# Nanobody substitutions against an antibiotic biosynthesis monooxygenase

The target is an antibiotic biosynthesis monooxygenase from Alphaproteobacteria.

Target sequence: MKKIILTSMAAAVALSTGARAQDCDPSAATAAGVIEIVQFRLAENVEREHFVAAAANTMLALCAMDGFIGRVLSEGEDGMWMDHVRWTNSEAAKTAMAGSMENEALTPFIMSIDPNSMVLSYHIPLVLK

Starting nanobody, numbered sequentially along the chain: QVQLVETGGGLVQPGGSLRLSCTASGFFFLFFGMNWVRQAPGKGLEWLSGISQNGISTYYADSVKGRFTISRDNAKNTLYLQMNSLQPDDTAVYFCAKDADGETVSPGLDGIDIWGQGTQVTVSS

Predicted complex (target, then binder):
């Protein structure tokens, strides 16, 4: 297919491009333009193992988002969790947040958060050298 | 589908009180700041109050400061406006409004992307 396939190839995988979603290596040392921090407690009756599975199931969707670099989810000693998400820039982070309900893979994770406990903040990373 | 539905409007005498509610659906309410805005008959939009996503920061227009109180219940996806000491010039349609992104709201109409249908408040002597 000529132009249509080219458009689809560039892009049918615009979903895809050989570019495909980033490799999605959460350990990658790529410099972020903004860091998104979400701190929260789990909603009542959410089991830890169920929550961790819901969080893991978000990874494919996150990796496909424009500007996503990586993520570390951590559990605090008092049951306060922190989701540390690295984005290339503020616009990418805001776009992902604005469209989050349209991505069904995120819903089980988000619905596991106690909504009265959540604190969201954005940070500009500094190079200390 | 993103939707904001206001309730609690009505007719009240001068000096009276009303509590408005706004129920949100179609987006994750806990991630966004929220606002109340009103439009009096024949007038433009007047921003009244804003609240951050966690409810800690609140902001008020001078015209309502001390009389109106904004609050939210993220577990119920509901925004509130407690209105006290109502006067005839508070007569207006009152709108619930969502900020476009998850940052803390500054005063004013800038940054609002979704509006409710509004609820009528009428203060008559």
């Amino acid at each position: 297919m000529k132009k249509i396939i080219l458009t689809s190839m560039a892009a049918a995988v615009a979903l895809s491009t050989g570019a495909r979603a980033q490799d999605c290596d959460p350990s990658a040392a790529t410099a972020a333009g903004v860091i998104e921090i979400v701190q929260f407690r789990l909603a009542e009756n959410v089991e830890r193992e169920h929550f961790v599975a819901a969080a893991a199931n978000t990874m494919l969707a996150l990796c496909a988002m424009d500007g996503f670099i990586g993520r570390v989810l951590s559990e605090g000693e008092d049951g306060m969790w922190m989701d540390h998400v690295r984005w290339t820039n503020s616009e990418a982070a805001k776009t992902a947040m604005a469209g989050s309900m349209e991505n069904e893979a995120l819903t089980p994770f988000i619905m596991s958060i106690d909504p009265n406990s959540m604190v969201l903040s954005y940070h500009i990373p500094l190079v200390l050298k | 589908q993103v939707q904001l539905v206001e309730t609690g409007g009505g007719l009240v005498q001068p000096g009276g009180s009303l509590r408005l509610s706004c129920t949100a659906s179609g987006f994750f309410f806990l991630f966004f700041g929220m606002n109340w805005v009103r439009q009096a008959p024949g007038k433009g939009l007047e921003w009244l109050s804003g609240i951050s996503q966690n409810g800690i920061s609140t902001y008020y227009a001078d015209s309502v400061k001390g009389r109106f109180t904004i609050s939210r219940d993220n577990a119920k996806n509901t925004l509130y406006l407690q209105m006290n000491s109502l006067q005839p010039d508070d007569t207006a349609v009152y709108f619930c409004a969502k900020d476009a992104d998850g940052e803390t709201v500054s005063p004013g109409l800038d940054g609002i992307d979704i509006w409710g249908q509004g609820t009528q408040v009428t203060v008559s002597s």

Every structure and binding verdict here comes from a computed model of the interface, not from measurement.

## F31W

What is the expected effect of F31W on binding?

Prediction: Binding is greatly diminished. The binder's Phe31, in CDR1, rests against target Met97, Ile110 and Met118. With tryptophan, no reliable bound arrangement emerges, perhaps because the double ring is too bulky for this hydrophobic site. The starting design stays.

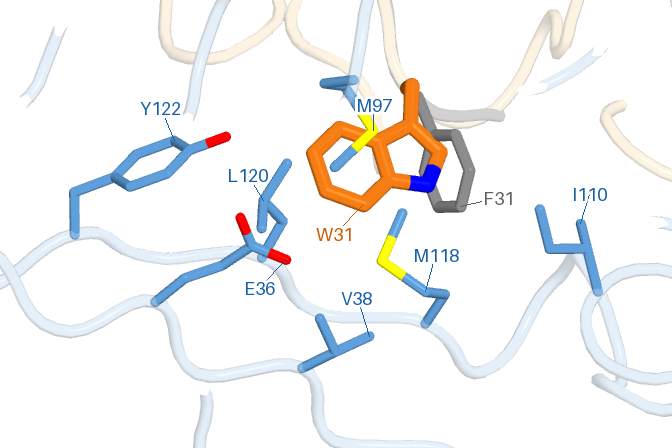
F31W laid onto the earlier pose, with the old side chain gray, the new one orange and target residues, including Met97, Ile110 and Met118, blue. Only one of the repeated predictions is pictured each time, with dashes for its possible hydrogen bonds; the text goes by what most predictions agree on, which may be fewer bonds.

## F31L

Would F31L bind any differently from the starting design?

Prediction: Yes, far more weakly. Leucine keeps the position hydrophobic, yet the binder cannot be placed with confidence. A smaller, branched side chain may fail to fill the space the flat ring occupies.

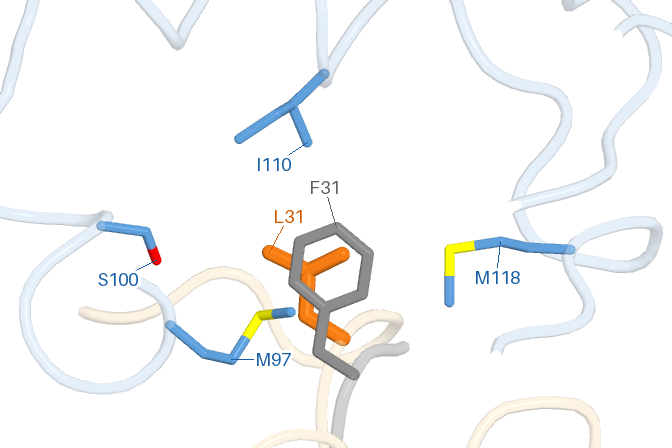
F31L with target Met97, Ser100, Ile110 and Met118.

## F31I

Does F31I build on the starting design, match it or undermine it?

Prediction: It undermines it severely. Isoleucine also leaves the pose uncertain, suggesting that hydrophobicity alone does not satisfy target Met97, Ile110 and Met118. The binder keeps Phe31.

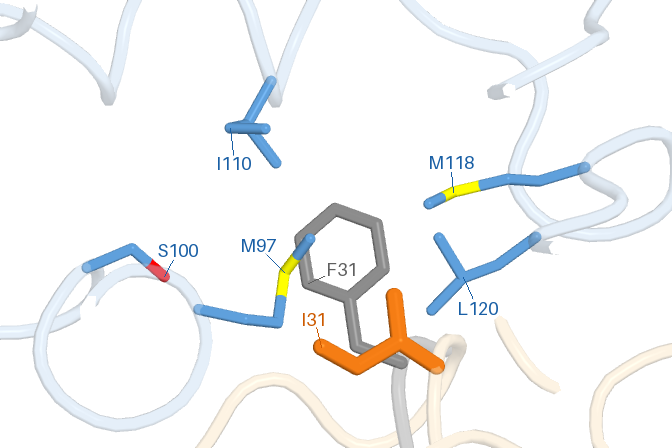
F31I with target Met97, Ser100, Ile110, Met118 and Leu120.

## G26P

Is G26P predicted to strengthen or weaken binding?

Prediction: It weakens it sharply, so glycine stays. The binder's Gly26, in CDR1, only grazes target Met101, but the proline design has no dependable pose. So slight a contact hardly explains this; the loop may need backbone angles that glycine permits.

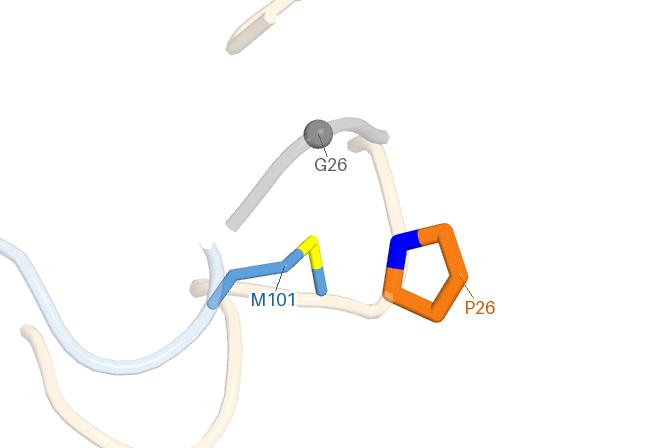
G26P laid onto the earlier pose, beside target Met101.

## L30M

Can I order L30M without worrying about losing binding?

Prediction: Yes, binding should improve. In CDR1, the binder's Leu30 lies against target Pro115 and Met118. Methionine keeps both contacts and adds target Ile113, probably because its flexible, unbranched chain reaches farther across the hydrophobic patch. This becomes the best design so far, and Met30 is carried forward.

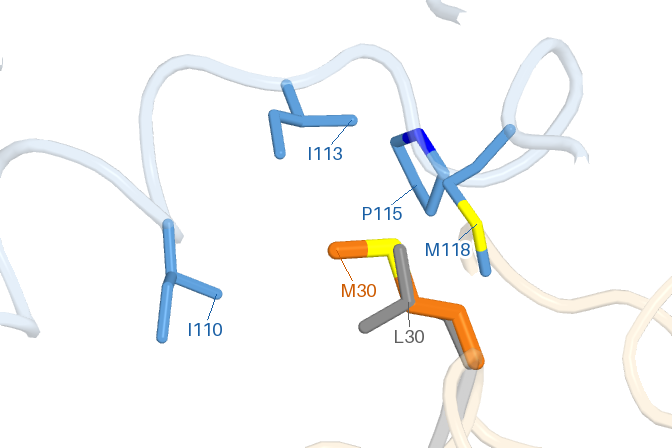
L30M with target Ile110, Ile113, Pro115 and Met118.

## E103G

Is binding up, down or flat after E103G?

Prediction: Flat. The binder's Glu103, in CDR3, leans on target Lys94 and Tyr122, whereas glycine merely brushes target Leu120. The glutamate's contacts seem to bring little net benefit here. The substitution is not adopted.

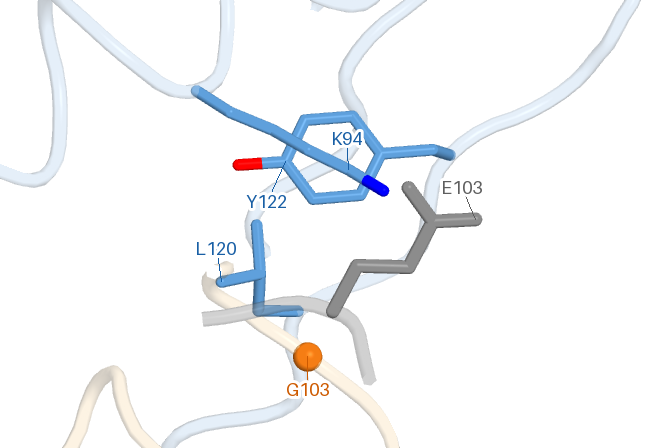
E103G with target Lys94, Leu120 and Tyr122.

## A100G

What effect is A100G expected to have on binding?

Prediction: Essentially none. The binder's Ala100, in CDR3, makes only glancing contact with target Ala98, and glycine does the same. The methyl group appears dispensable, but with no gain, alanine stays.

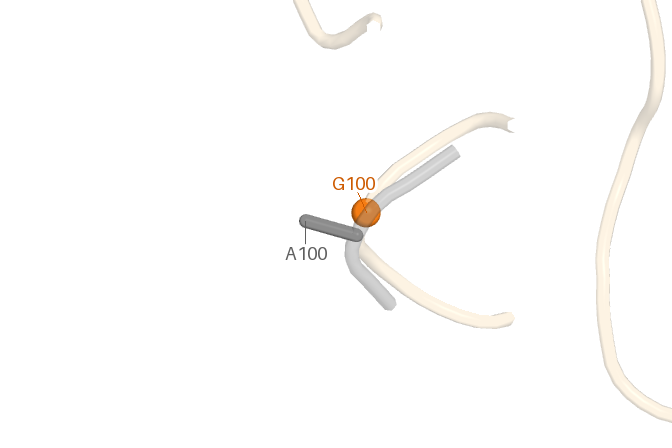
A100G, with no target residue close enough to be drawn.

## M30I

Would M30I bind any differently from the best design so far?

Prediction: Yes, much more weakly. Isoleucine still meets target Pro115 and Met118 but loses Ile113. Leucine lacks that contact too, so it may not explain the whole drop; branching next to the backbone could also fit poorly. The binder keeps Met30.

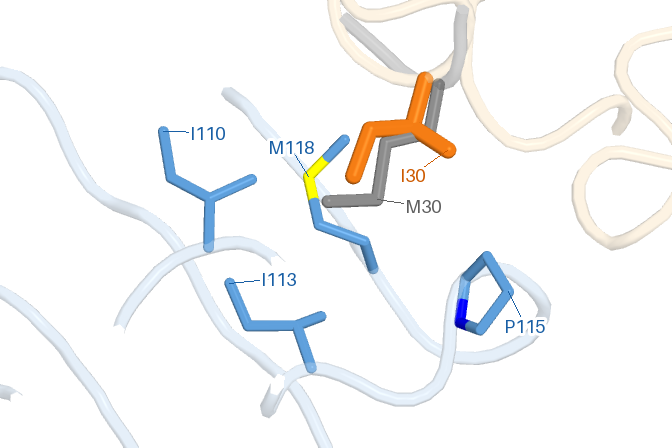
M30I with target Ile110, Ile113, Pro115 and Met118.

## F31Y

Does F31Y build on the best design so far, keep pace with it or undermine it?

Prediction: It undermines it badly and is dropped. Tyrosine retains phenylalanine's contacts with target Met97, Ile110 and Met118, while the binder's neighboring Phe32 loses target Ala98. The added hydroxyl is plausibly costly to bury among nonpolar side chains and may shift the loop.

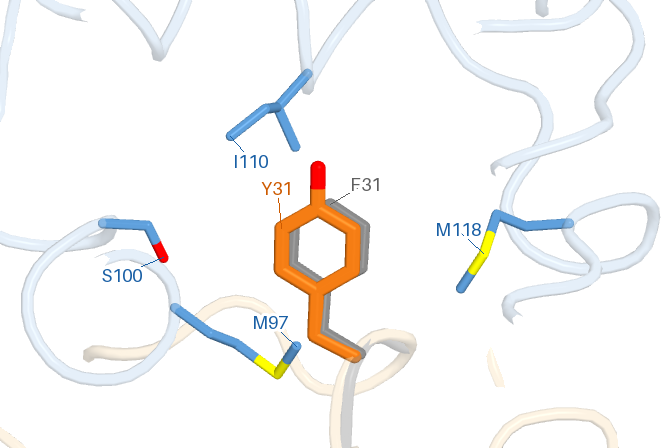
F31Y with the old binder laid onto the new pose, among target Met97, Ser100, Ile110 and Met118.

## A100L

Can I order A100L without expecting to lose binding?

Prediction: Yes, binding should hold steady. Alanine scarcely reaches target Ala98, and the larger leucine finds no consistent partner. Together with the glycine design, this suggests that binder position 100 lies outside the working interface. Alanine stays.

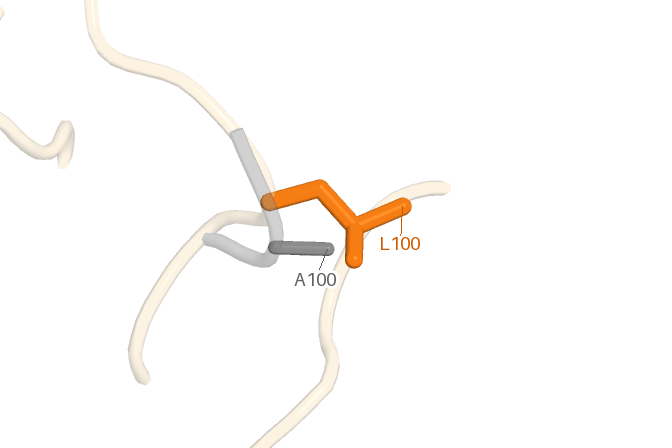
A100L, with no target residue near enough to be shown.

## G26F

Is G26F predicted to strengthen or weaken binding?

Prediction: It weakens it greatly. Glycine's light touch on target Met101 gives way to a complex too uncertain to interpret. As with proline, the loop may lack the room or backbone freedom for the replacement. The binder keeps Gly26.

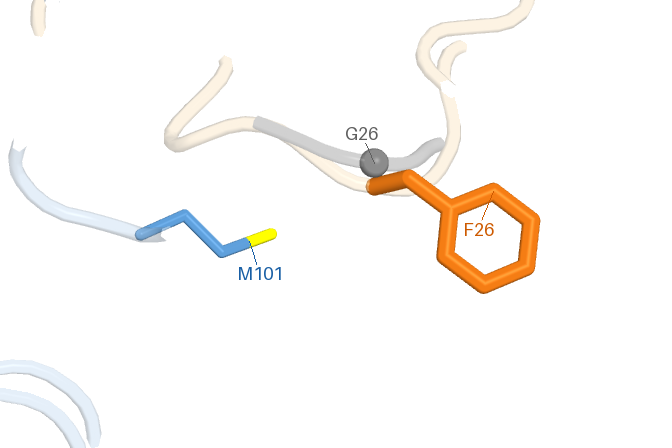
G26F laid onto the earlier pose, beside target Met101.

## N54I

Up, down or flat: where does binding go after N54I?

Prediction: Far down, so asparagine stays. The binder's Asn54, in CDR2, just skims target Met118 and Val119, and isoleucine yields no trustworthy pose. These faint contacts do not explain the loss, though a branched hydrophobic residue might distort a turn that suits asparagine.

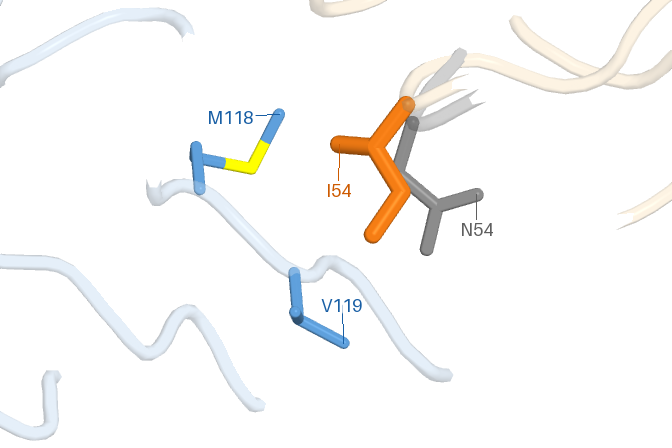
N54I laid onto the earlier pose, near target Met118 and Val119.

## F28S

What is the expected effect of F28S on binding?

Prediction: Binding falls steeply. The binder's Phe28, in CDR1, covers target Ser100, Met101 and Ile110, and with serine no convincing pose remains. A small polar side chain presumably cannot replace a ring on this largely nonpolar helical surface. Phe28 is retained.

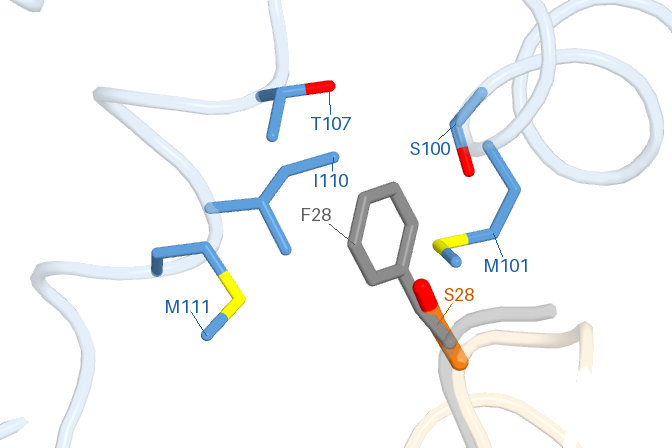
F28S with target Ser100, Met101, Thr107, Ile110 and Met111.

## D101E

Would D101E bind any differently from the best design so far?

Prediction: No, essentially no differently. The binder's Asp101, in CDR3, sits against target Lys94. Glutamate keeps the negative charge but hardly touches that lysine, and the binder's Gln53 loses a hydrogen bond to the backbone of target Leu120. Neither contact seems decisive, and aspartate stays.

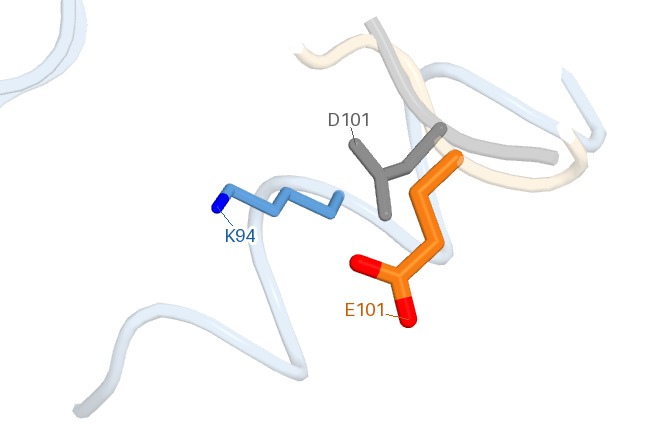
D101E beside target Lys94.

## F32I

Does F32I build on the best design so far, match it or undermine it?

Prediction: It undermines it. The binder's Phe32, in CDR1, contacts target Met97 and Ala98, whereas isoleucine makes no lasting contact, probably for lack of reach. The binder's Glu103 gains packing against target Leu120, apparently too little to compensate. Phe32 stays.

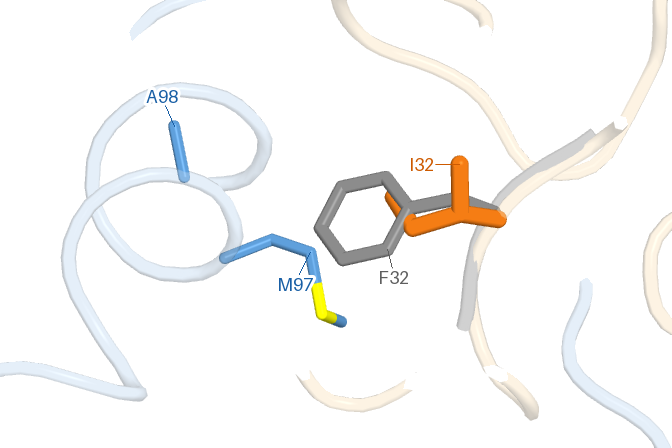
F32I with target Met97 and Ala98.

## G102V

Is G102V predicted to strengthen or weaken binding?

Prediction: It strengthens it, and the substitution is kept. The binder's Gly102, in CDR3, only grazes target Leu120, while valine nestles among target Lys94, Met97, Ala98, Leu120 and Tyr122. It likely fills a mostly hydrophobic gap between helix and strand.

That seems to outweigh what the binder gives up: Phe32 leaves target Met97, Asp101 no longer packs against target Lys94, and Gln53 loses its hydrogen bond to the backbone of target Leu120.

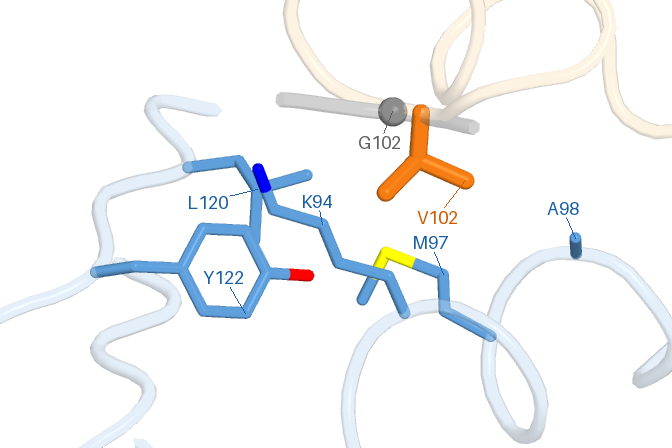
G102V with target Lys94, Met97, Ala98, Leu120 and Tyr122.

## L30M+G102V

The best design overall is L30M+G102V. It has a confidently modelled interface and is predicted to bind far better than the start.

Final sequence: QVQLVETGGGLVQPGGSLRLSCTASGFFFMFFGMNWVRQAPGKGLEWLSGISQNGISTYYADSVKGRFTISRDNAKNTLYLQMNSLQPDDTAVYFCAKDADVETVSPGLDGIDIWGQGTQVTVSS

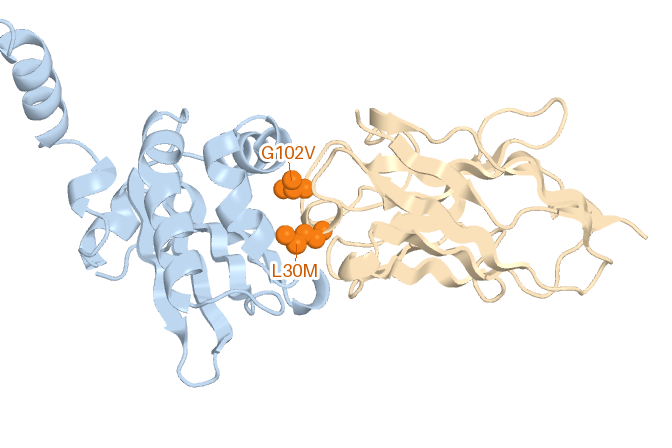
The whole final complex, with the target pale blue, the binder pale orange and the L30M+G102V side chains as orange spheres.

## What this target wants from a binder

The predictions favor closely fitted hydrophobic side chains on a methionine-rich target surface. In the binder's CDR1, that means Phe28 against target Ser100, Met101 and Ile110, Phe31 among target Met97, Ile110 and Met118, and Phe32 on target Ala98. Binder position 30 does best with flexible methionine, which reaches target Ile113. In CDR3, a compact valine at 102 bridges the target's helix and strand.

Polar contacts border this core in the final model. The binder's framework residues Asn74 and Ala75 form hydrogen bonds with the target's Pro115–Asn116 segment, though no substitution tests their value. The binder's Glu103 forms a salt bridge with target Lys94, but the substitutions tried at binder positions 100, 101 and 103, all before Val102 is present, leave predicted binding about the same.

The predictions argue against enlarging, hydroxylating or removing the binder's ring at 31, and against serine at 28 or isoleucine at 30 or 32. They also favor keeping the binder's Gly26 and Asn54: a residue that scarcely meets the target may still matter, possibly by shaping its loop.